Q: What surface does this minibinder cover on its target, the gamma subunit of sarcosine oxidase from Bradyrhizobium?

The target sequence: MQRPATLVQLTARRGQQPALAAAIWQRLQLNLPQPGHSTSDGAYTLIWIQPGGWLLQAPADIGNAFSVQLKSALAGIAAVVDQSHGKCVLQVSGLSTLEVFARCCRLDLHPRVFDAGRCAVTLVARVSCVLRQVDATPCFDLIVASTFEMWLLEELQEASHAFGSRFIPANAVVGM

The starting binder: SNYMREREALMDQYMEDHEKLMEKHPAIGGEEDIDDSDDELEKKDRKKKMLTKRLFQNFMADLKDLKAQ

Co-folded model of the target and the binder:
Amino acid sequence: MQRPATLVQLTARRGQQPALAAAIWQRLQLNLPQPGHSTSDGAYTLIWIQPGGWLLQAPADIGNAFSVQLKSALAGIAAVVDQSHGKCVLQVSGLSTLEVFARCCRLDLHPRVFDAGRCAVTLVARVSCVLRQVDATPCFDLIVASTFEMWLLEELQEASHAFGSRFIPANAVVGM
Amino acid sequence: SNYMREREALMDQYMEDHEKLMEKHPAIGGEEDIDDSDDELEKKDRKKKMLTKRLFQNFMADLKDLKAQ
């Protein structure tokens, strides 16, 4: 069963990116990440997605007042759009993960060039995803529109078949 | 197999239609500054999600028809 994620999209208003950085630092003690990077303290994660735009992942059980409070705190500074019900987060890990992604993603995901905290908006199995490396064991997060979840899981399962691996979908870690 | 090739063709068509939908309903922000209120942006986001869901449901129906053949 899929668990709801608490996801909010932040888009800096004209000329307000320094103010957004300051407000996010004051509220969360996190820096806005540079392009292609993410910042996390284990509870909150900020993911760069486009110029002036980030996704903020908050604890799943933080409650639905979080986005309302954030809208108030960032009024005039950034647009705040709740993505919690329209997006899901899939975590993919295991020894064959890089080989599976090589079959369905065109990015070079080798840890030498795509290390922990790196992220990109890219196609995985023809589905637009926010792809983030969590750590080099390896472990990746895929953030996708909820409507593509089952398609993506099926495509990743097909890609893993060539390696004699079992892909265990459950919005969770895939063991290899 | 013929099924797998036809499935891929349906996926290709769906992805093309999805791209056209995204062009017509662009992402919030990006290269342009935004002036809309949060409420206006959420309204646009809800419409985009509704259209995206409808497109996907039509795609899934086409896949079901193909599998039933």
């Amino acid at each position: 069963m899929q668990r709801p994620a608490t996801l909010v999209q932040l888009t800096a208003r004209r000329g307000q990116q320094p103010a957004l950085a300051a407000a996010i630092w004051q509220r969360l003690q996190l820096n806005l990440p540079q392009p292609g990077h993410s910042t996390s303290d284990g509870a909150y994660t900020l993911i760069w997605i486009q110029p002036g735009g980030w996704l903020l992942q908050a604890p799943a059980d933080i409650g639905n007042a979080f986005s309302v409070q954030l809208k108030s705190a960032l009024a005039g500074i950034a647009a705040v759009v709740d993505q919690s019900h329209g997006k899901c987060v899939l975590q993919v890990s295991g020894l064959s993960t890089l080989e599976v992604f090589a079959r369905c993603c065109r990015l070079d995901l080798h840890p030498r060039v795509f290390d922990a905290g790196r992220c990109a908006v890219t196609l995985v199995a023809r589905v637009s995803c926010v792809l983030r490396q969590v750590d080099a064991t390896p472990c990746f997060d895929l953030i996708v529109a909820s409507t593509f979840e089952m398609w993506l899981l099926e495509e990743l399962q097909e890609a893993s078949h060539a390696f004699g691996s079992r892909f265990i979908p459950a919005n969770a870690v895939v063991g290899m | 197999s013929n099924y797998m090739r036809e499935r891929e063709a349906l996926m290709d068509q769906y992805m093309e239609d999805h791209e056209k939908l995204m062009e017509k309903h662009p992402a919030i922000g990006g290269e342009e500054d935004i002036d809309d209120s949060d409420d206006e942006l959420e309204k646009k986001d809800r419409k985009k999600k509704m259209l995206t869901k409808r497109l996907f449901q039509n795609f899934m129906a086409d896949l079901k028809d193909l599998k039933a053949q």

A: It covers two patches. The binder's long loop and the early part of its second helix lie over target strands bearing Gln50, Ala79 and Val81, bordered by the basic Arg13, Arg14 and Lys71. Its first helix and the later part of the second meet the target's aromatic Phe148 and Trp151, along with Arg126. Every structure here, and every gain, loss or lack of effect, is computed rather than measured.

Q: What does Leu41Tyr do in the first round?

A: It is predicted to diminish binding. Leu41, in the binder's second helix, only grazes target Ala79 and Val81, and the tyrosine variant cannot be placed reliably. A larger, more polar ring may fit poorly against this hydrophobic spot.

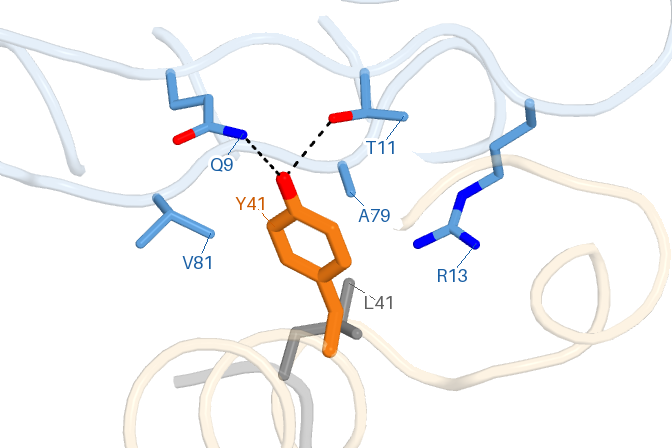
Leu41Tyr, with the old side chain in gray, the new one in orange and target residues, including Ala79 and Val81, in blue. In every panel, a dashed line is a polar contact in that particular model; the description keeps to bonds found in a majority of the models.

Q: How about Asp36Trp/Asp38Phe?

A: The pair is disfavored by the calculation. In the binder's loop, Asp36 uses its backbone to hydrogen-bond with target Arg13. Asp38, in the second helix, forms a salt bridge with that arginine, rests on target Ala79 and bonds to the backbone of Val80. The variant has no dependable pose. Losing Asp38's polar contacts is a plausible cause, though the mutations are not separated.

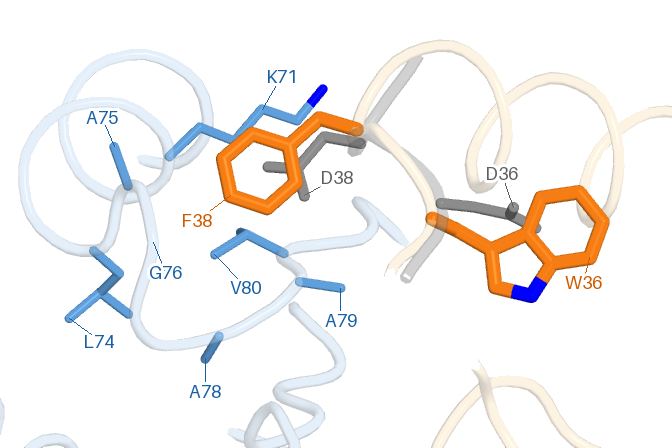
Asp36Trp/Asp38Phe, with target Lys71, Ala79 and Val80.

Q: And Asp12Ala/His18Phe, in the first helix?

A: This is predicted to be neutral, so the starting design remains the running best. Binder position 12 gives up its salt bridge to target Arg126, while Phe18 packs against target Phe148, which histidine only brushes. Binder Asp38 also trades its bond to target Val80 for a salt bridge with Lys71. The gains and losses may cancel.

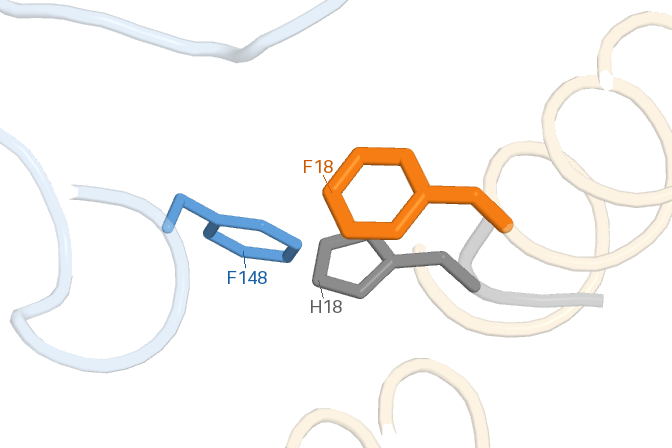
His18Phe beside target Phe148.

Q: What comes of Met11Val in the same helix?

A: It gives a better predicted binder and becomes the running best. Methionine lies against target Arg126 and Trp151, whereas the shorter, branched valine keeps only Arg126. The contacts do not explain the gain.

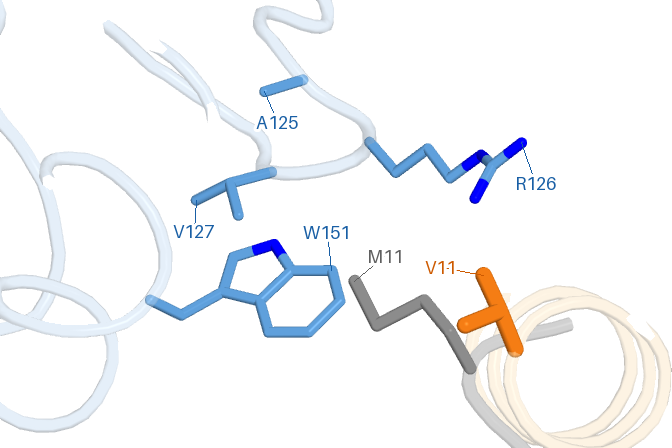
Met11Val, with target Arg126, Val127 and Trp151.

Q: With Val11 carried forward, how does Ser37Trp fare?

A: The modelled interaction gets much weaker. Ser37, in the binder's loop, sits at the edge of target Arg13, and with tryptophan no trustworthy complex emerges. The loop may be unable to accommodate so bulky a ring in its bound shape.

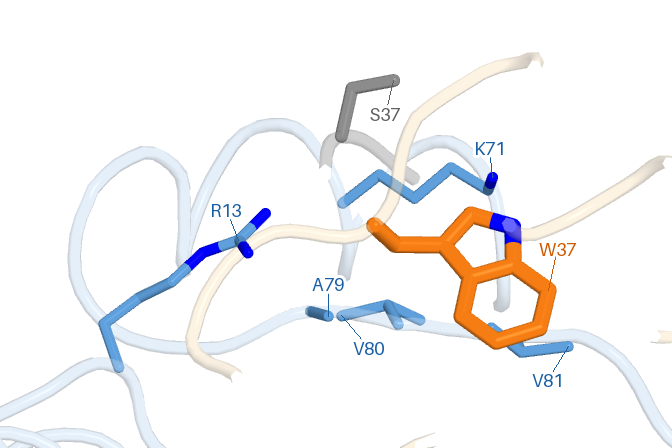
Ser37Trp laid onto the earlier design's pose, with target Arg13, Lys71 and Ala79.

Q: What about Gly29Leu, earlier in the loop?

A: It is predicted to be deleterious. Binder Gly29 makes only glancing contact with target Thr11 and Gln50, and the leucine variant's placement is uncertain. Glycine may permit a backbone shape, or a close approach to the strands, that a side chain hinders.

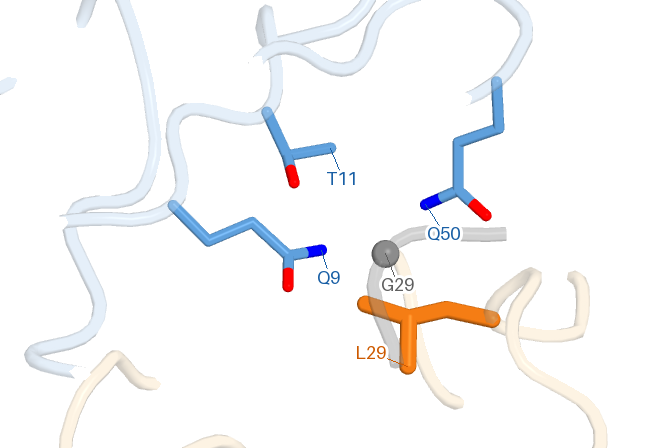
Gly29Leu superimposed on the earlier design's pose, with target Gln9, Thr11 and Gln50.

Q: How does Ile34Glu compare with the running best?

A: It is a poorer predicted binder. The loop's Ile34 lies along target Arg13 and Arg14, with a backbone hydrogen bond to Arg13. Glutamate would complement their charge, yet it yields no reliable pose. Nonpolar packing along the arginine side chains may be worth more here than another charge.

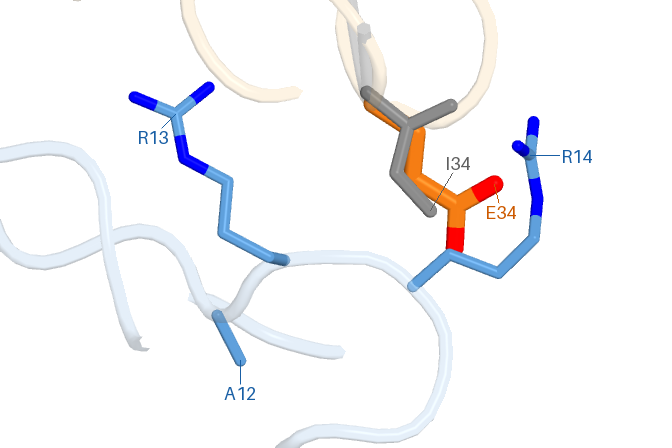
Ile34Glu, with target Ala12, Arg13 and Arg14.

Q: And Ile28Pro?

A: The calculation strongly disfavors it. The backbone of this loop isoleucine hydrogen-bonds to target Gln9 and Gln50, and the residue nestles against Gln9 and Val81. The proline variant cannot be positioned with confidence. Proline lacks an amide hydrogen and restricts the backbone, which probably disturbs this pairing.

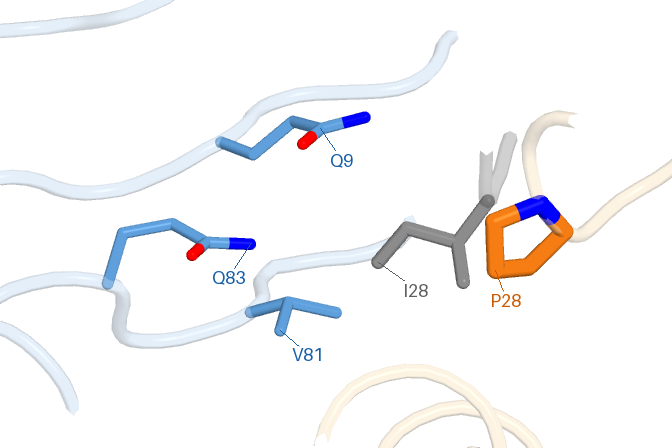
Ile28Pro laid onto the earlier design's pose, with target Gln9, Val81 and Gln83.

Q: Back in the first helix, what does Met15Phe do?

A: It is predicted to boost binding greatly, and joins Val11 in the running best. Methionine touches only target Arg126, while phenylalanine also reaches Val127 and Trp151, suggesting that a broad, rigid ring fills this largely hydrophobic site better.

Elsewhere, binder His18 settles onto target Phe148, and binder Gly29 gains a backbone hydrogen bond to target Gln50. The improvement comes even though binder Glu8 and Val11 let go of target Arg126, and binder Lys53 leaves target Thr147.

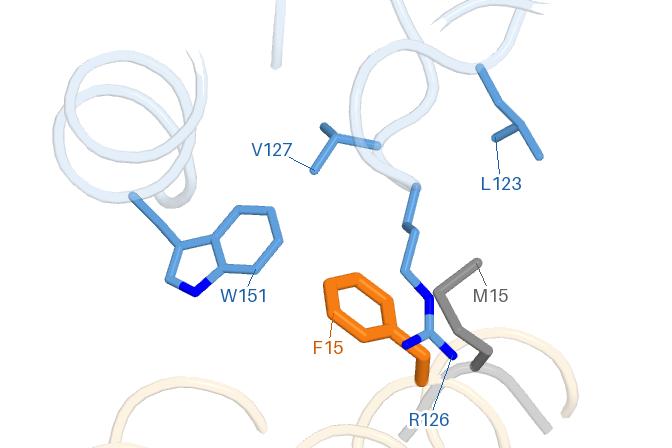
Met15Phe, with target Leu123, Arg126, Val127 and Trp151.

Q: What happens with Phe56Trp, in the second helix?

A: The modelled interaction weakens. Either ring lies against target Thr147, Phe148 and Trp151, so the contacts offer no explanation. The larger indole may simply fit less comfortably.

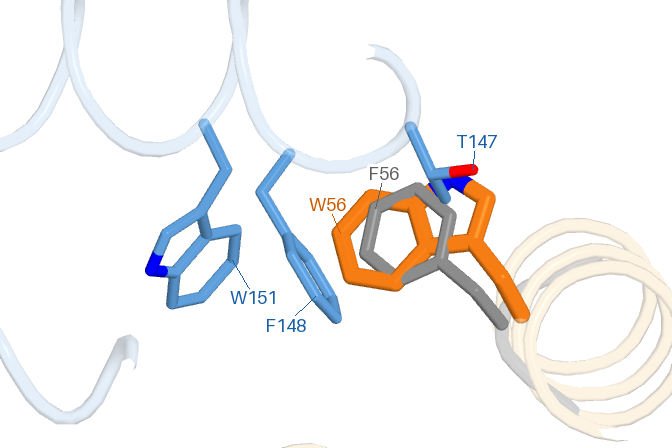
Phe56Trp, with target Thr147, Phe148 and Trp151.

Q: How does the round with Phe15Leu/Ala27Ile turn out?

A: It produces a far poorer predicted binder, with no dependable pose. It removes the ring that spans target Arg126, Val127 and Trp151, and enlarges a loop alanine that just skims target Gln50. Given the result for Met15Phe, losing the ring is a likely contributor, but Ile27 may share the blame.

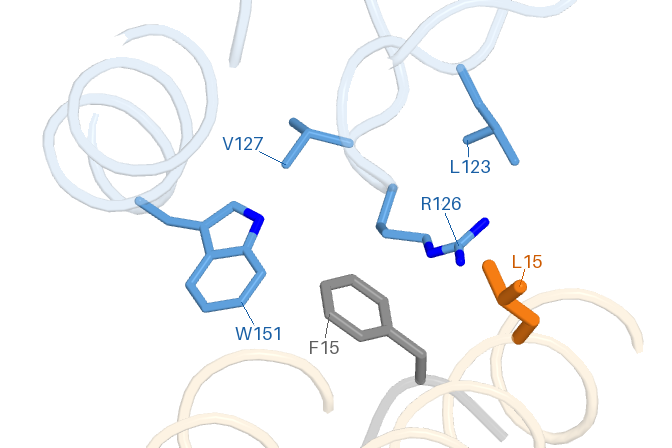
Phe15Leu, with target Arg126, Val127 and Trp151.

Q: What about Ser37Asp?

A: Predicted binding is about the same, and the running best keeps serine. Aspartate, like serine, hardly reaches target Arg13, and no salt bridge forms. Compared with tryptophan, a small polar residue seems easy to accommodate at this loop position.

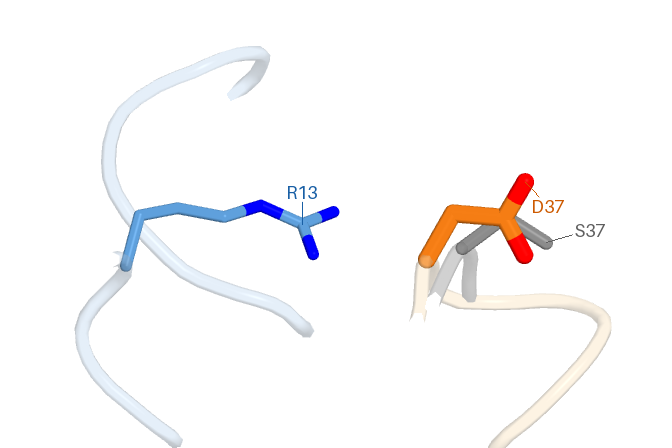
Ser37Asp near target Arg13.

Q: And Tyr14Phe/Asp36Leu?

A: The pair is predicted to be beneficial, and both mutations enter the running best. In the first helix, Phe14 retains tyrosine's packing against target Phe148. In the loop, Leu36 preserves the backbone hydrogen bond to target Arg13, which needs no acidic side chain. Binder Asp45 also gains a hydrogen bond to target Gln83. Shedding a hydroxyl may suit the aromatic patch, but neither mutation can be credited alone.

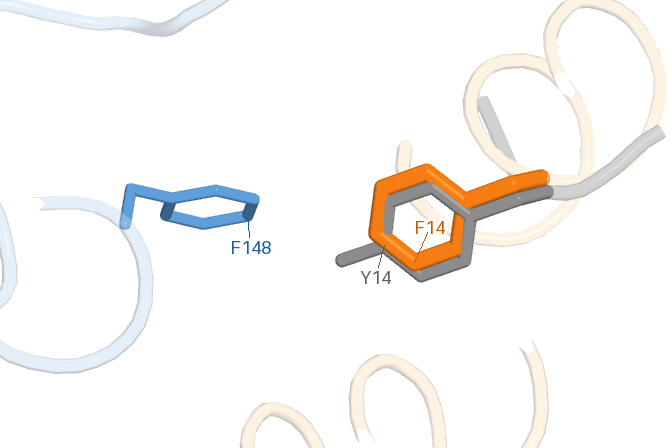
Tyr14Phe beside target Phe148.

Q: On that background, what does Asp38Ser do?

A: The calculation finds it neutral, so Asp38 stays. Serine loses the salt bridges to target Arg13 and Lys71 and the contact with Ala79, but it touches Lys71 and still hydrogen-bonds to the Val80 backbone. Binder Asp35 picks up a backbone bond to target Arg13. A small hydrogen-bonding side chain appears sufficient here, even without charge.

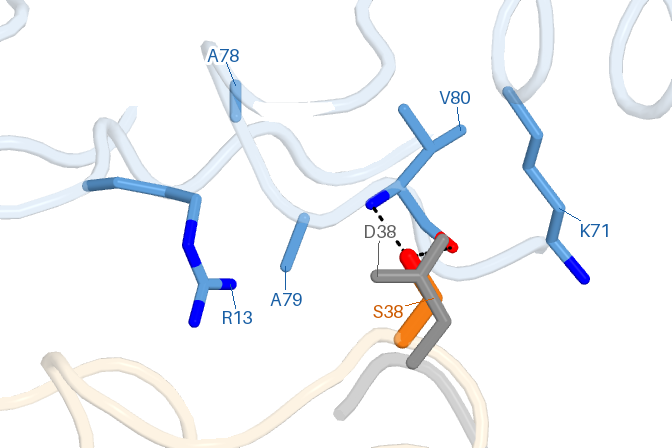
Asp38Ser, with target Arg13, Lys71, Ala79 and Val80.

Q: What happens when Ile28Pro/Gly29Leu are combined?

A: Together they are predicted to diminish binding. Pro28 holds none of isoleucine's contacts with target Gln9, Gln50 and Val81. Leu29 leans on target Thr11 and Ala79 but lacks glycine's backbone bond to Gln50. Binder Ile34 gains a backbone bond to target Arg13, while binder Leu41 leaves target Val81. The new contacts apparently cannot replace the loop's original pairing with the strands.

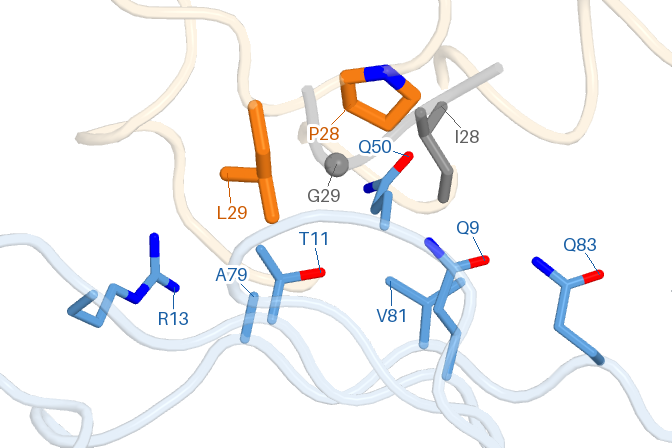
Ile28Pro/Gly29Leu, with target Gln9, Thr11, Gln50, Ala79 and Val81.

Q: And Ile28Pro alone, on the current running best?

A: It is disfavored again, though less severely than before. Proline keeps a backbone hydrogen bond to target Gln9, but loses the one to Gln50 and the packing against Gln9 and Val81. Binder Ile34 again gains its backbone bond to target Arg13, seemingly too little to compensate.

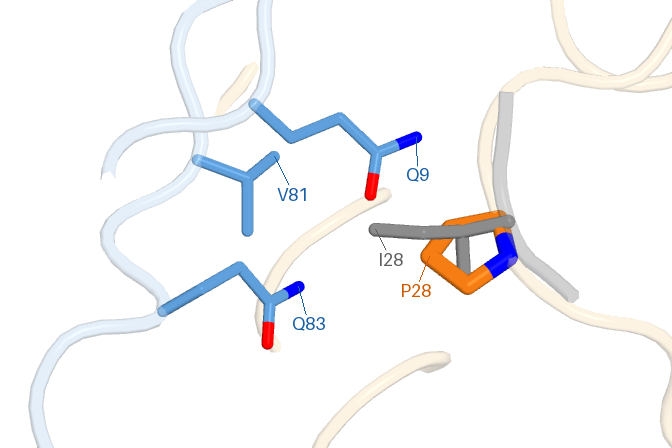
Ile28Pro, with target Gln9, Val81 and Gln83.

Q: How does Gly29Leu/Ile34Asp fare?

A: The result is a poorer predicted binder. Leu29 exchanges the backbone bond to target Gln50 for contact with Thr11, and neighboring binder Ile28 loses its hold on target Gln9 and Gln50. Asp34 hydrogen-bonds with target Arg13 and Arg14 but packs only against Arg14. Binder Asp38 gains packing with target Val80, and binder Glu42 bonds to the backbone of target Asp82. Since Gly29Leu alone is also disfavored, disruption around that position could account for the outcome, though Asp34 may contribute.

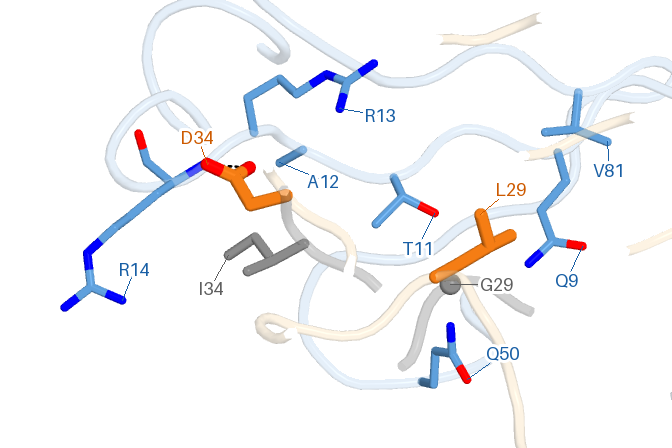
Gly29Leu/Ile34Asp, with target Thr11, Arg13, Arg14 and Gln50.

Q: What about Gly29Glu/Phe59Trp?

A: The modelled interaction gets far weaker. Glu29 finds no lasting partner in place of target Gln50, and binder Ile28 loses its backbone bonds to target Gln9 and Gln50, although binder Ile34 gains one to target Arg13. In the second helix, Trp59 rests on target Trp151 as phenylalanine does. The lost contacts point toward the loop, but a cost from tryptophan cannot be excluded.

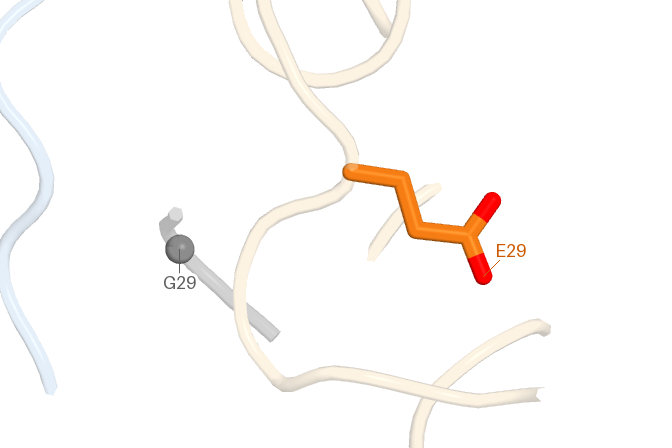
Gly29Glu, with the old binder laid onto the new pose and no target residue close enough to draw.

Q: Which design ranks best overall?

A: The one carrying Met11Val/Tyr14Phe/Met15Phe/Asp36Leu. It is a far better predicted binder than the start, and its interface is modelled with confidence.

Its sequence: SNYMREREALVDQFFEDHEKLMEKHPAIGGEEDIDLSDDELEKKDRKKKMLTKRLFQNFMADLKDLKAQ

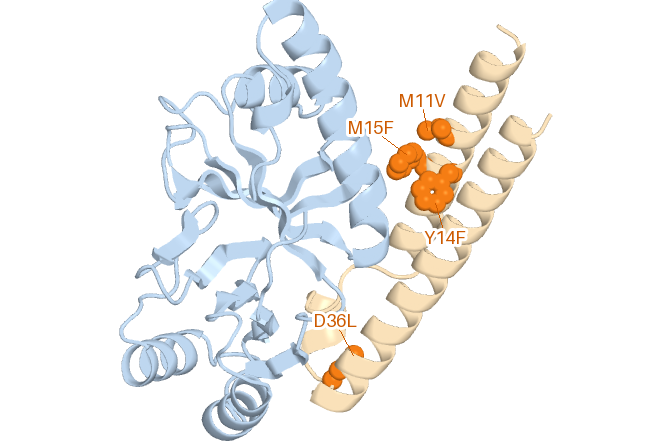
The whole final complex, with the target in pale blue, the binder in pale orange and side chains that differ from the start as orange spheres.

Q: So what does this target want from a binder?

A: Around target Phe148 and Trp151, the predictions favor a hydrophobic, largely aromatic face. Binder Phe15 has the clearest support, with compact Val11 beside it and Phe14, Phe56 and Phe59 extending the cover. Larger rings are no sure gain: phenylalanine is preferred to tryptophan at binder position 56.

Along the target's strands, they favor a loop whose backbone can hydrogen-bond to Gln9 and Gln50, with isoleucine at binder position 28 and glycine at 29. Against target Arg13 and Arg14, they prefer the binder's nonpolar Ile34 to glutamate. Binder Asp12, Asp35, Asp38 and Glu42 pair with the target's basic residues, though serine serves about as well at 38.

On the binder, the predictions argue against proline at 28, replacing the glycine at 29, and bulky aromatics at 37 or 41. A position that hardly touches the target is not necessarily free to take a larger side chain.